Client: What is the target, and where does the binder sit?

Consultant: It is a DUF3019 domain-containing protein from Ferrimonas balearica. The site combines a patch of strands with loops near the C-terminus. Every structure and binding outcome here is computed, not measured.

Client: The target sequence is: MPWLFVLMLLALPVQADESGWLSEFQLRPSECLIPKLAPGCQVVIDFYWQLTQATTVCLYREDEKTPLYCSDNQEVRTRHRFELQQSTRFHLRLEQPPYPSAVRQFDLMRHLHHELRRRRKPPWSLT

The starting design, a 79-residue, three-helix minibinder, is: QDEYEENFKPFIRKALKYYLKNRKEYRENGEIDKEKLFEISDDLIEYYEYFMDRSKPEDEEKLKTLRILIKRIDKLLEQ

Backbone model:
Amino acid sequence: MPWLFVLMLLALPVQADESGWLSEFQLRPSECLIPKLAPGCQVVIDFYWQLTQATTVCLYREDEKTPLYCSDNQEVRTRHRFELQQSTRFHLRLEQPPYPSAVRQFDLMRHLHHELRRRRKPPWSLT
Amino acid sequence: QDEYEENFKPFIRKALKYYLKNRKEYRENGEIDKEKLFEISDDLIEYYEYFMDRSKPEDEEKLKTLRILIKRIDKLLEQ
Repeated sequence: MPWLFVLMLLALPVQADESGWLSEFQLRPSECLIPKLAPGCQVVIDFYWQLTQATTVCLYREDEKTPLYCSDNQEVRTRHRFELQQSTRFHLRLEQPPYPSAVRQFDLMRHLHHELRRRRKPPWSLT
Repeated sequence: QDEYEENFKPFIRKALKYYLKNRKEYRENGEIDKEKLFEISDDLIEYYEYFMDRSKPEDEEKLKTLRILIKRIDKLLEQ
């Protein structure tokens, strides 16, 4: 069984440790629900984070090299508009070696309702 | 005075009961009432949009419940 321990260690070569530098990181909203055939959702995401101390962090979309926003403040709230076609990851990166990051995902969910029949009844009238 | 709030629990109970009934009928007999399931899905989506637009932290559990049920009904409809 010794090679199983080696595989477990190799399965965790990078540990996302947020507790030392990040107190809070949230997206609002963190999801959208659109019809299956819709091209995507337009959303304004309110990003909020609080650090354990004031330091330089940058916010990135996916693997993009240019950050969306950078700040030296301990508490940050910044709003950005997006047109998203799929679920999208956002990285908050501490801009000091070894450059640890926190990841939050905006979930884009699709539902089957592709045709709307206009109803004049409230939704709770299922009976 | 918020009719969405007042009616949410009885609505979700009925929607869940109807979903479970259709899931059972599908597993046992291959029968599904697609028109009714689409109607329920529309109502669930309207509730979801209402609580999303209202944007209150206390609604997070309701949104999760709605999302799960919408996805479950979509699975049945894709059969």

Each variant modifies the best binder so far, the parent sequence. What does Y4F in helix 1 do?

Consultant: Predicted binding is about the same, so the parent sequence stays. Either ring rests against target Pro123 and Trp124, suggesting that the hydroxyl adds little.

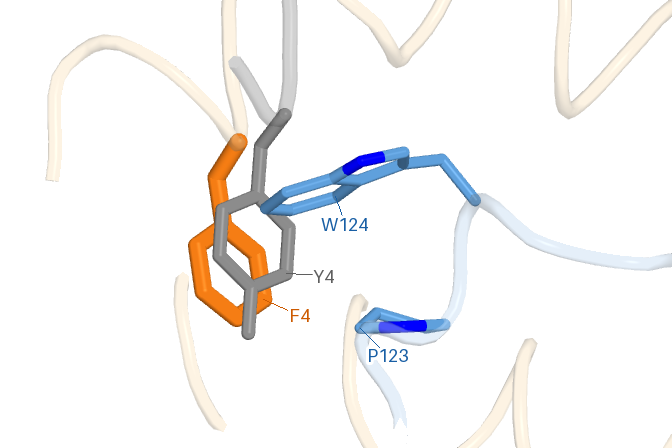
Y4F beside target Pro123 and Trp124, with the old side chain gray, the new one orange and target residues blue. Dashes in these pictures mark polar contacts in a single prediction; the description keeps to bonds found in a majority of the models.

Client: And I45L+Y47F in helix 2?

Consultant: That is a far poorer predicted binder. In the parent sequence, Ile45 meets target His111, and Tyr47 meets target Pro123 and Trp124. The variant cannot be placed reliably, and neither substitution can be blamed separately.

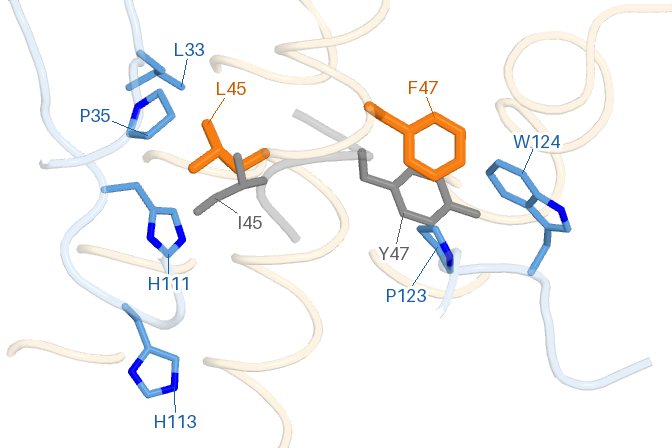
I45L+Y47F near target His111, Pro123 and Trp124.

Client: What about K71F in helix 3?

Consultant: It gives a better predicted binder and is carried forward. The lysine has no stable partner, whereas phenylalanine lies against target Leu33, Met109 and Arg110. The ring probably covers this largely nonpolar strand patch better than a flexible, charged side chain can.

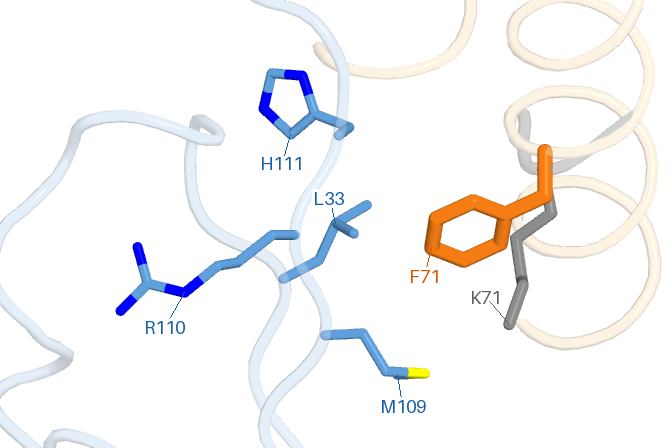
K71F with target Leu33, Met109, Arg110 and His111.

Client: How does E35R in helix 2 fare?

Consultant: It is a poorer predicted binder. Neither side chain holds a target contact, and elsewhere binder Met52 loses target Pro29. Reversing the charge may be unfavorable near an arginine-rich target loop, but the contacts don't establish that.

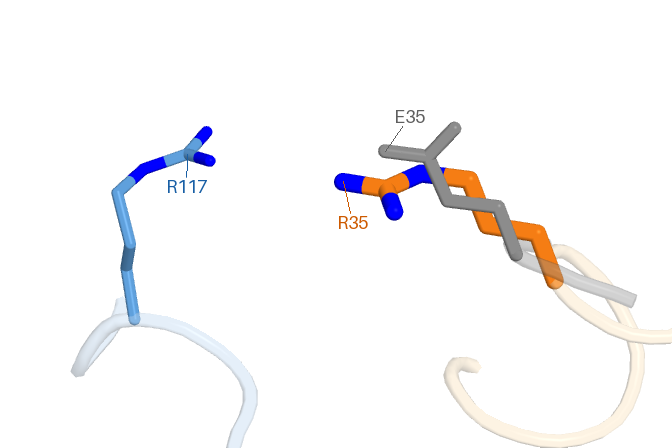
E35R and target Arg117.

Client: What happens with F11A in helix 1?

Consultant: The result is a poorer predicted binder. Binder Phe11 touches target Pro123, Trp124 and Leu126, which alanine appears too short to reach. Binder Lys14, Lys36 and Tyr47 also lose contacts along that loop, so the ring may help position it.

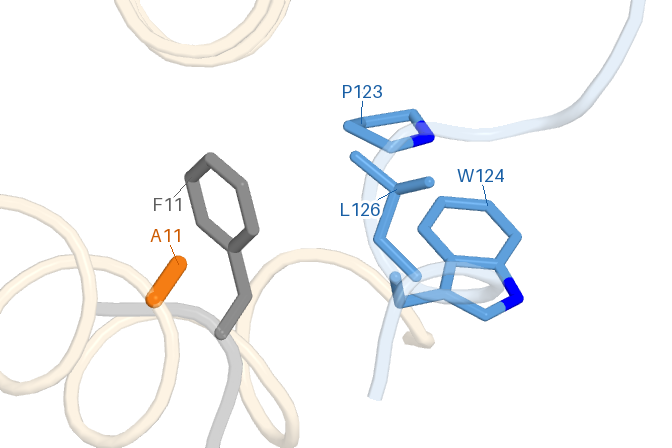
F11A facing target Pro123, Trp124 and Leu126.

Client: And Y4V+D43I, in helices 1 and 2?

Consultant: Together they make a much poorer predicted binder, with no dependable placement. Binder Tyr4 and Asp43 both contact target Pro123 in the parent sequence. Losing the ring, or an acid near the target's arginines, could be responsible.

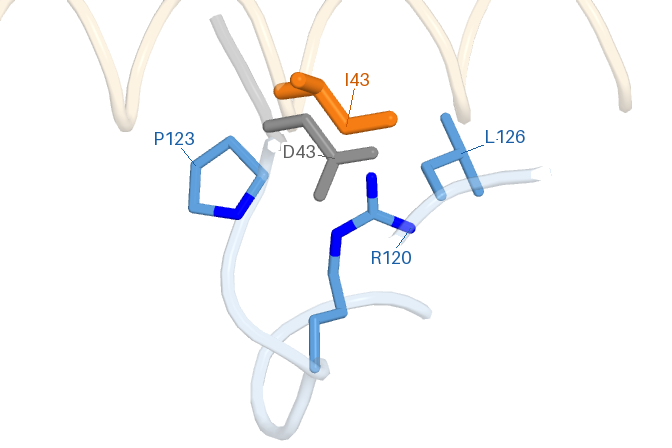
D43I near target Arg120, Pro123 and Leu126.

Client: What does E3N in helix 1 do?

Consultant: It yields a poorer predicted binder. Asparagine still touches target Trp124, but binder Phe11 loses target Pro123 and Trp124, and binder Lys36 loses its hydrogen bond to the target's Thr127 backbone. Asparagine suits helices less than glutamate does, which may unsettle this region.

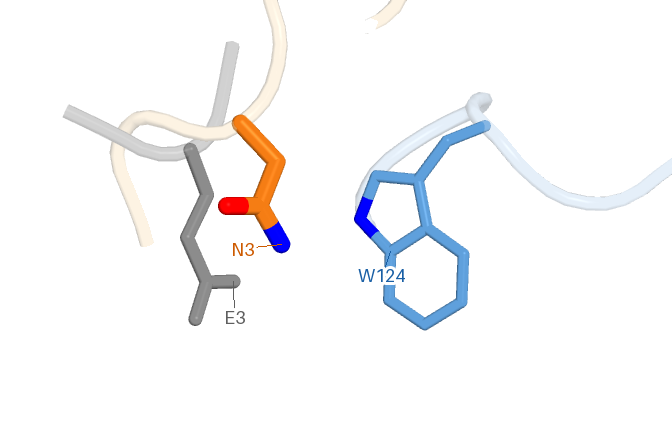
E3N beside target Trp124.

Client: How about S55N+I70V, in a loop and helix 3?

Consultant: This is a better predicted binder and becomes the parent sequence. Binder Ser55 only grazes target Arg28, while Asn55 hydrogen-bonds to it through its own backbone, perhaps reflecting a more suitable loop shape. Binder position 70 stays marginal, and Phe71 loses target Arg110. The substitutions' contributions can't be separated.

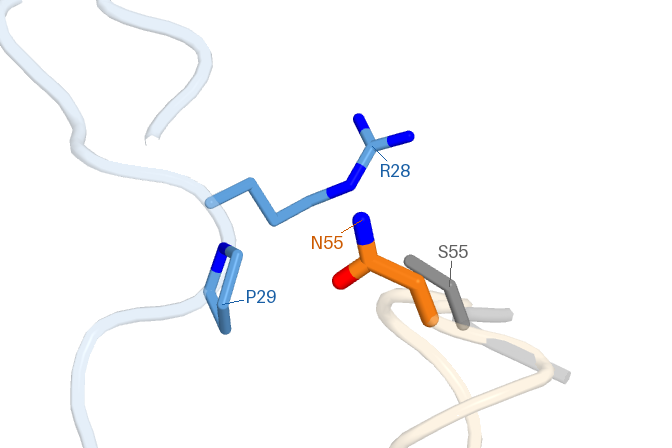
S55N with target Arg28 and Pro29.

Client: And M52F in helix 2?

Consultant: It makes a far poorer predicted binder. Binder Met52 fits against target Pro29 and Glu31, but with phenylalanine the binding arrangement is uncertain. A rigid ring may fit badly where flexible methionine adapts.

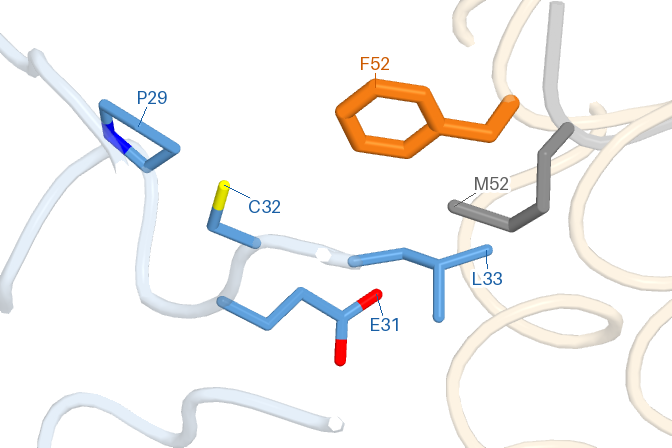
M52F near target Pro29, Glu31, Cys32 and Leu33.

Client: What comes of F38Y+I45V in helix 2?

Consultant: A poorer predicted binder. The ring at binder position 38 shifts from target His113 to His114, and Val45 keeps the contact with target His111. Valine may fill that space less well, though this pair doesn't isolate it.

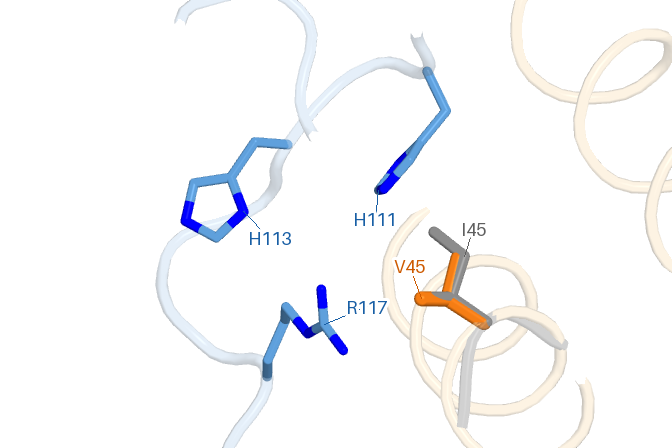
I45V with target His111, His113 and Arg117.

Client: And I45V+Y47F?

Consultant: That variant is a much poorer predicted binder. Binder Val45 still meets target His111, and Phe47 still meets target Pro123 and Trp124, so the contacts leave the drop unexplained.

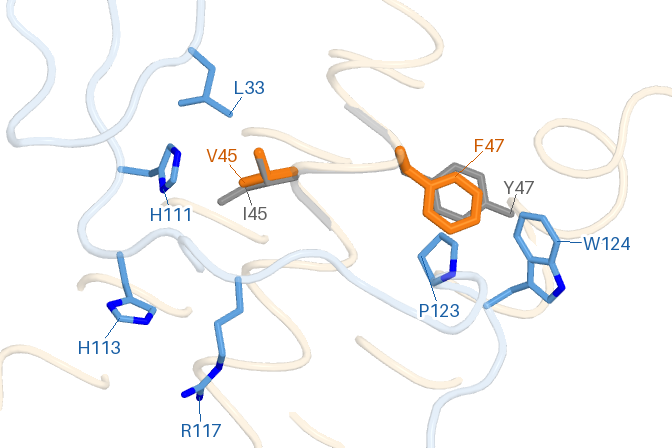
I45V+Y47F beside target His111, Pro123 and Trp124.

Client: What about S41A+Y47F+L63Q, across helices 2 and 3?

Consultant: It is a far poorer predicted binder. Binder position 41 trades a glancing contact with target His113 for one with His114, Phe47 keeps the tyrosine's partners, and position 63 stays unengaged. Y47F recurs in large losses, so the hydroxyl may matter, although no contact shows why.

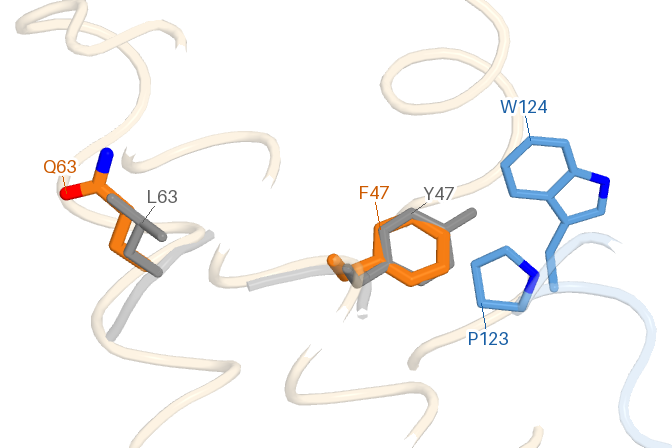
Y47F+L63Q with target Pro123 and Trp124.

Client: How does F38Q+R67M, in the same helices, do?

Consultant: It comes out a much poorer predicted binder, without a trustworthy placement. It removes the binder ring touching target His113 and the arginine that forms a salt bridge with target Glu31. Methionine cannot replace that charge, but either loss could matter.

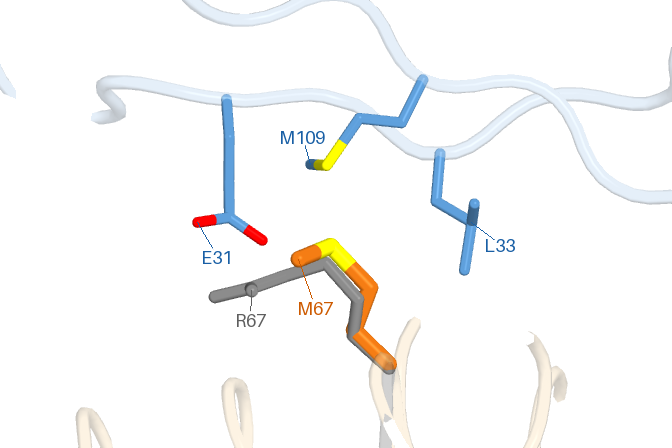
R67M overlaid on the parent sequence's pose, near target Glu31, Leu33 and Met109.

Client: And F38Y+S41A+I68T, also in helices 2 and 3?

Consultant: This gives a better predicted binder, and all three are carried forward. Binder Tyr38 meets target His114 instead of His113, while Ala41 and Thr68 have no lasting target contact. Elsewhere, binder Lys14 gains a hydrogen bond to the target's Leu126 backbone, and Phe71 adds target Arg110 and His111. The benefit may come from overall seating, with no single substitution earning the credit.

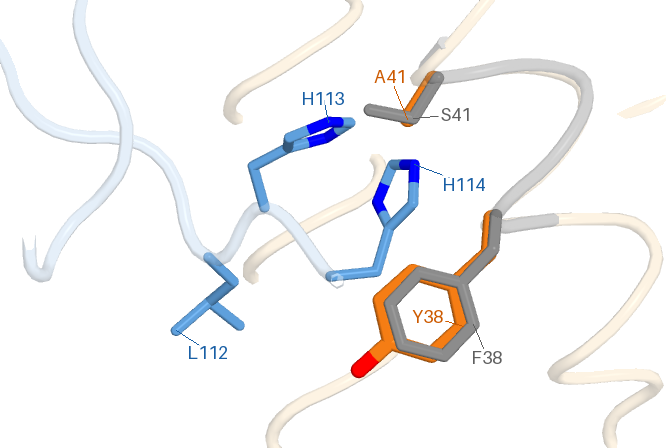
F38Y+S41A near target Leu112, His113 and His114.

Client: What does I45V do alone?

Consultant: It produces a far poorer predicted binder. Valine still touches target His111, and binder Asp43 gains target Arg118 and Leu126. However, hydrogen bonds from binder Lys14 to target Leu126 and binder Asp42 to target His114 disappear, as does binder Glu46's salt bridge with target Arg119. Isoleucine's extra carbon may set how helix 2 sits.

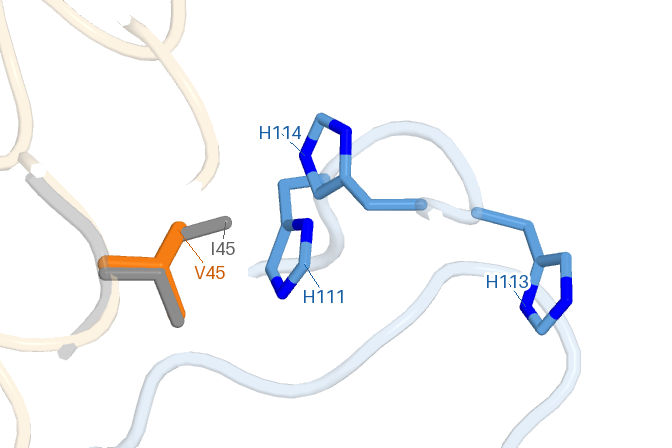
I45V beside target His111, His113 and His114.

Client: And I40V+M52F+L63Q, across helices 2 and 3?

Consultant: That is a poorer predicted binder. Binder Val40 retains target Leu126, Phe52 keeps target Pro29 but exchanges Glu31 for Cys32, and Gln63 brushes target Glu31. Despite some new packing elsewhere, binder Asp42 loses target His114 and Glu46 loses its bridge to target Arg119, which may explain the decline.

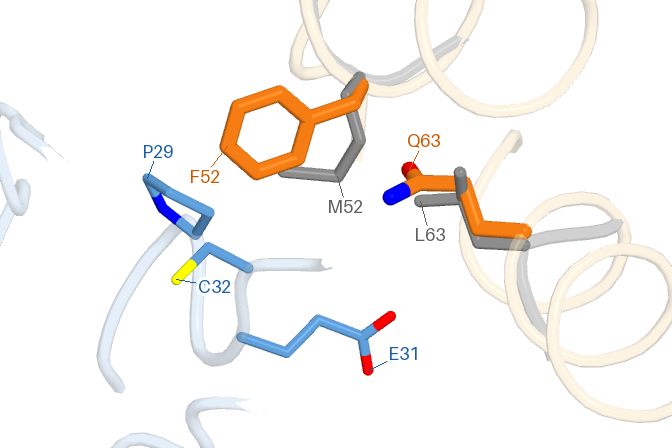
M52F+L63Q with target Pro29, Glu31 and Cys32.

Client: What about D43Y+R67H+E78W, in those helices too?

Consultant: The variant is a far poorer predicted binder, and its position on the target is unresolved. In the parent sequence, Asp43 and Arg67 form salt bridges with target Arg119 and Glu31 respectively, and Glu78 touches target Leu112. Losing those charge pairs is a plausible cause.

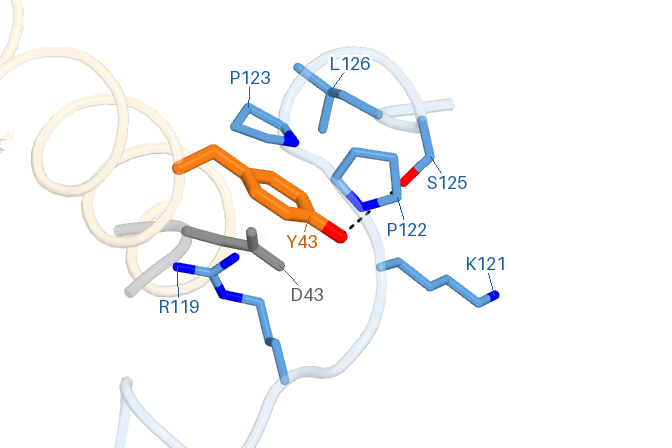
D43Y near target Arg119, Pro123 and Leu126.

Client: And F11I+A15W+D42Q, in helices 1 and 2?

Consultant: They make a much poorer predicted binder. Binder Ile11 loses the ring's hold on target Pro123, Trp124 and Leu126, and Trp15 finds no stable partner where alanine skims target Leu126. Neutral Gln42 makes only faint contacts, replacing aspartate's hydrogen bond to target His114 and salt bridge with Arg119. Both packing and charge probably contribute.

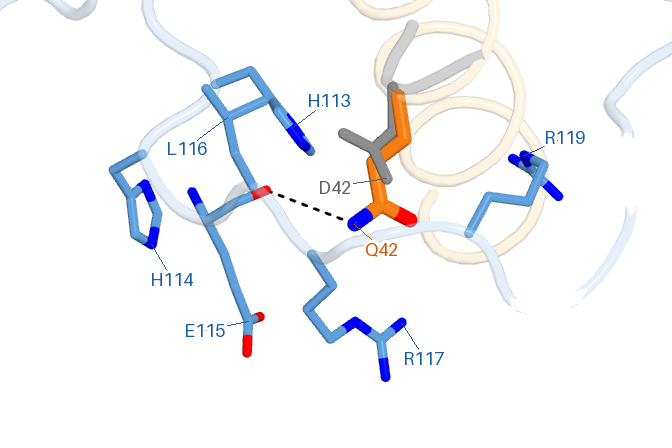
D42Q with target His114, Glu115, Leu116, Arg117 and Arg119.

Client: Which design is best overall?

Consultant: The one carrying F38Y+S41A+S55N+I68T+I70V+K71F, a far better predicted binder than the start, with a confidently modelled interface. Its sequence is: QDEYEENFKPFIRKALKYYLKNRKEYRENGEIDKEKLYEIADDLIEYYEYFMDRNKPEDEEKLKTLRTLVFRIDKLLEQ

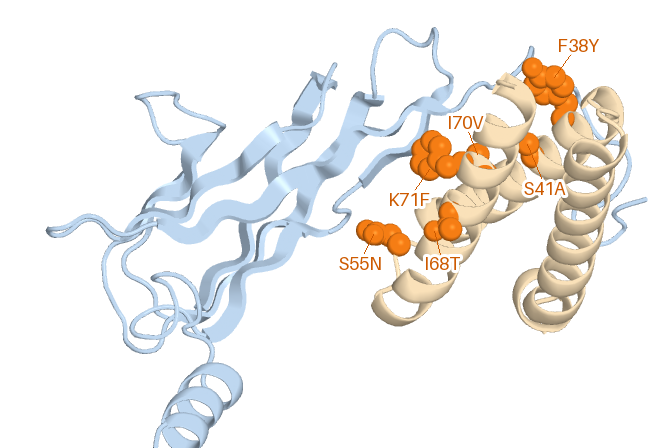
The whole final complex, with the target pale blue, the binder pale orange and side chains differing from the start as orange spheres.

Client: So what does this target want from a binder?

Consultant: The predictions favor aromatic rings on two nonpolar patches: binder Phe71 on target Leu33 and Met109, and binder Phe11 on target Pro123, Trp124 and Leu126. Nearby, binder position 4 accepts tyrosine or phenylalanine, and position 3 prefers glutamate to asparagine. They also favor binder Ile45 against target His111 and flexible Met52 against target Pro29.

With support only from combined substitutions, they favor keeping binder Tyr47 and complementary charges: binder Asp42 and Asp43 facing target Arg119, and binder Arg67 facing target Glu31. On the binder, they argue against shrinking Phe11 or Ile45, putting phenylalanine at position 52, or reversing Glu35's charge.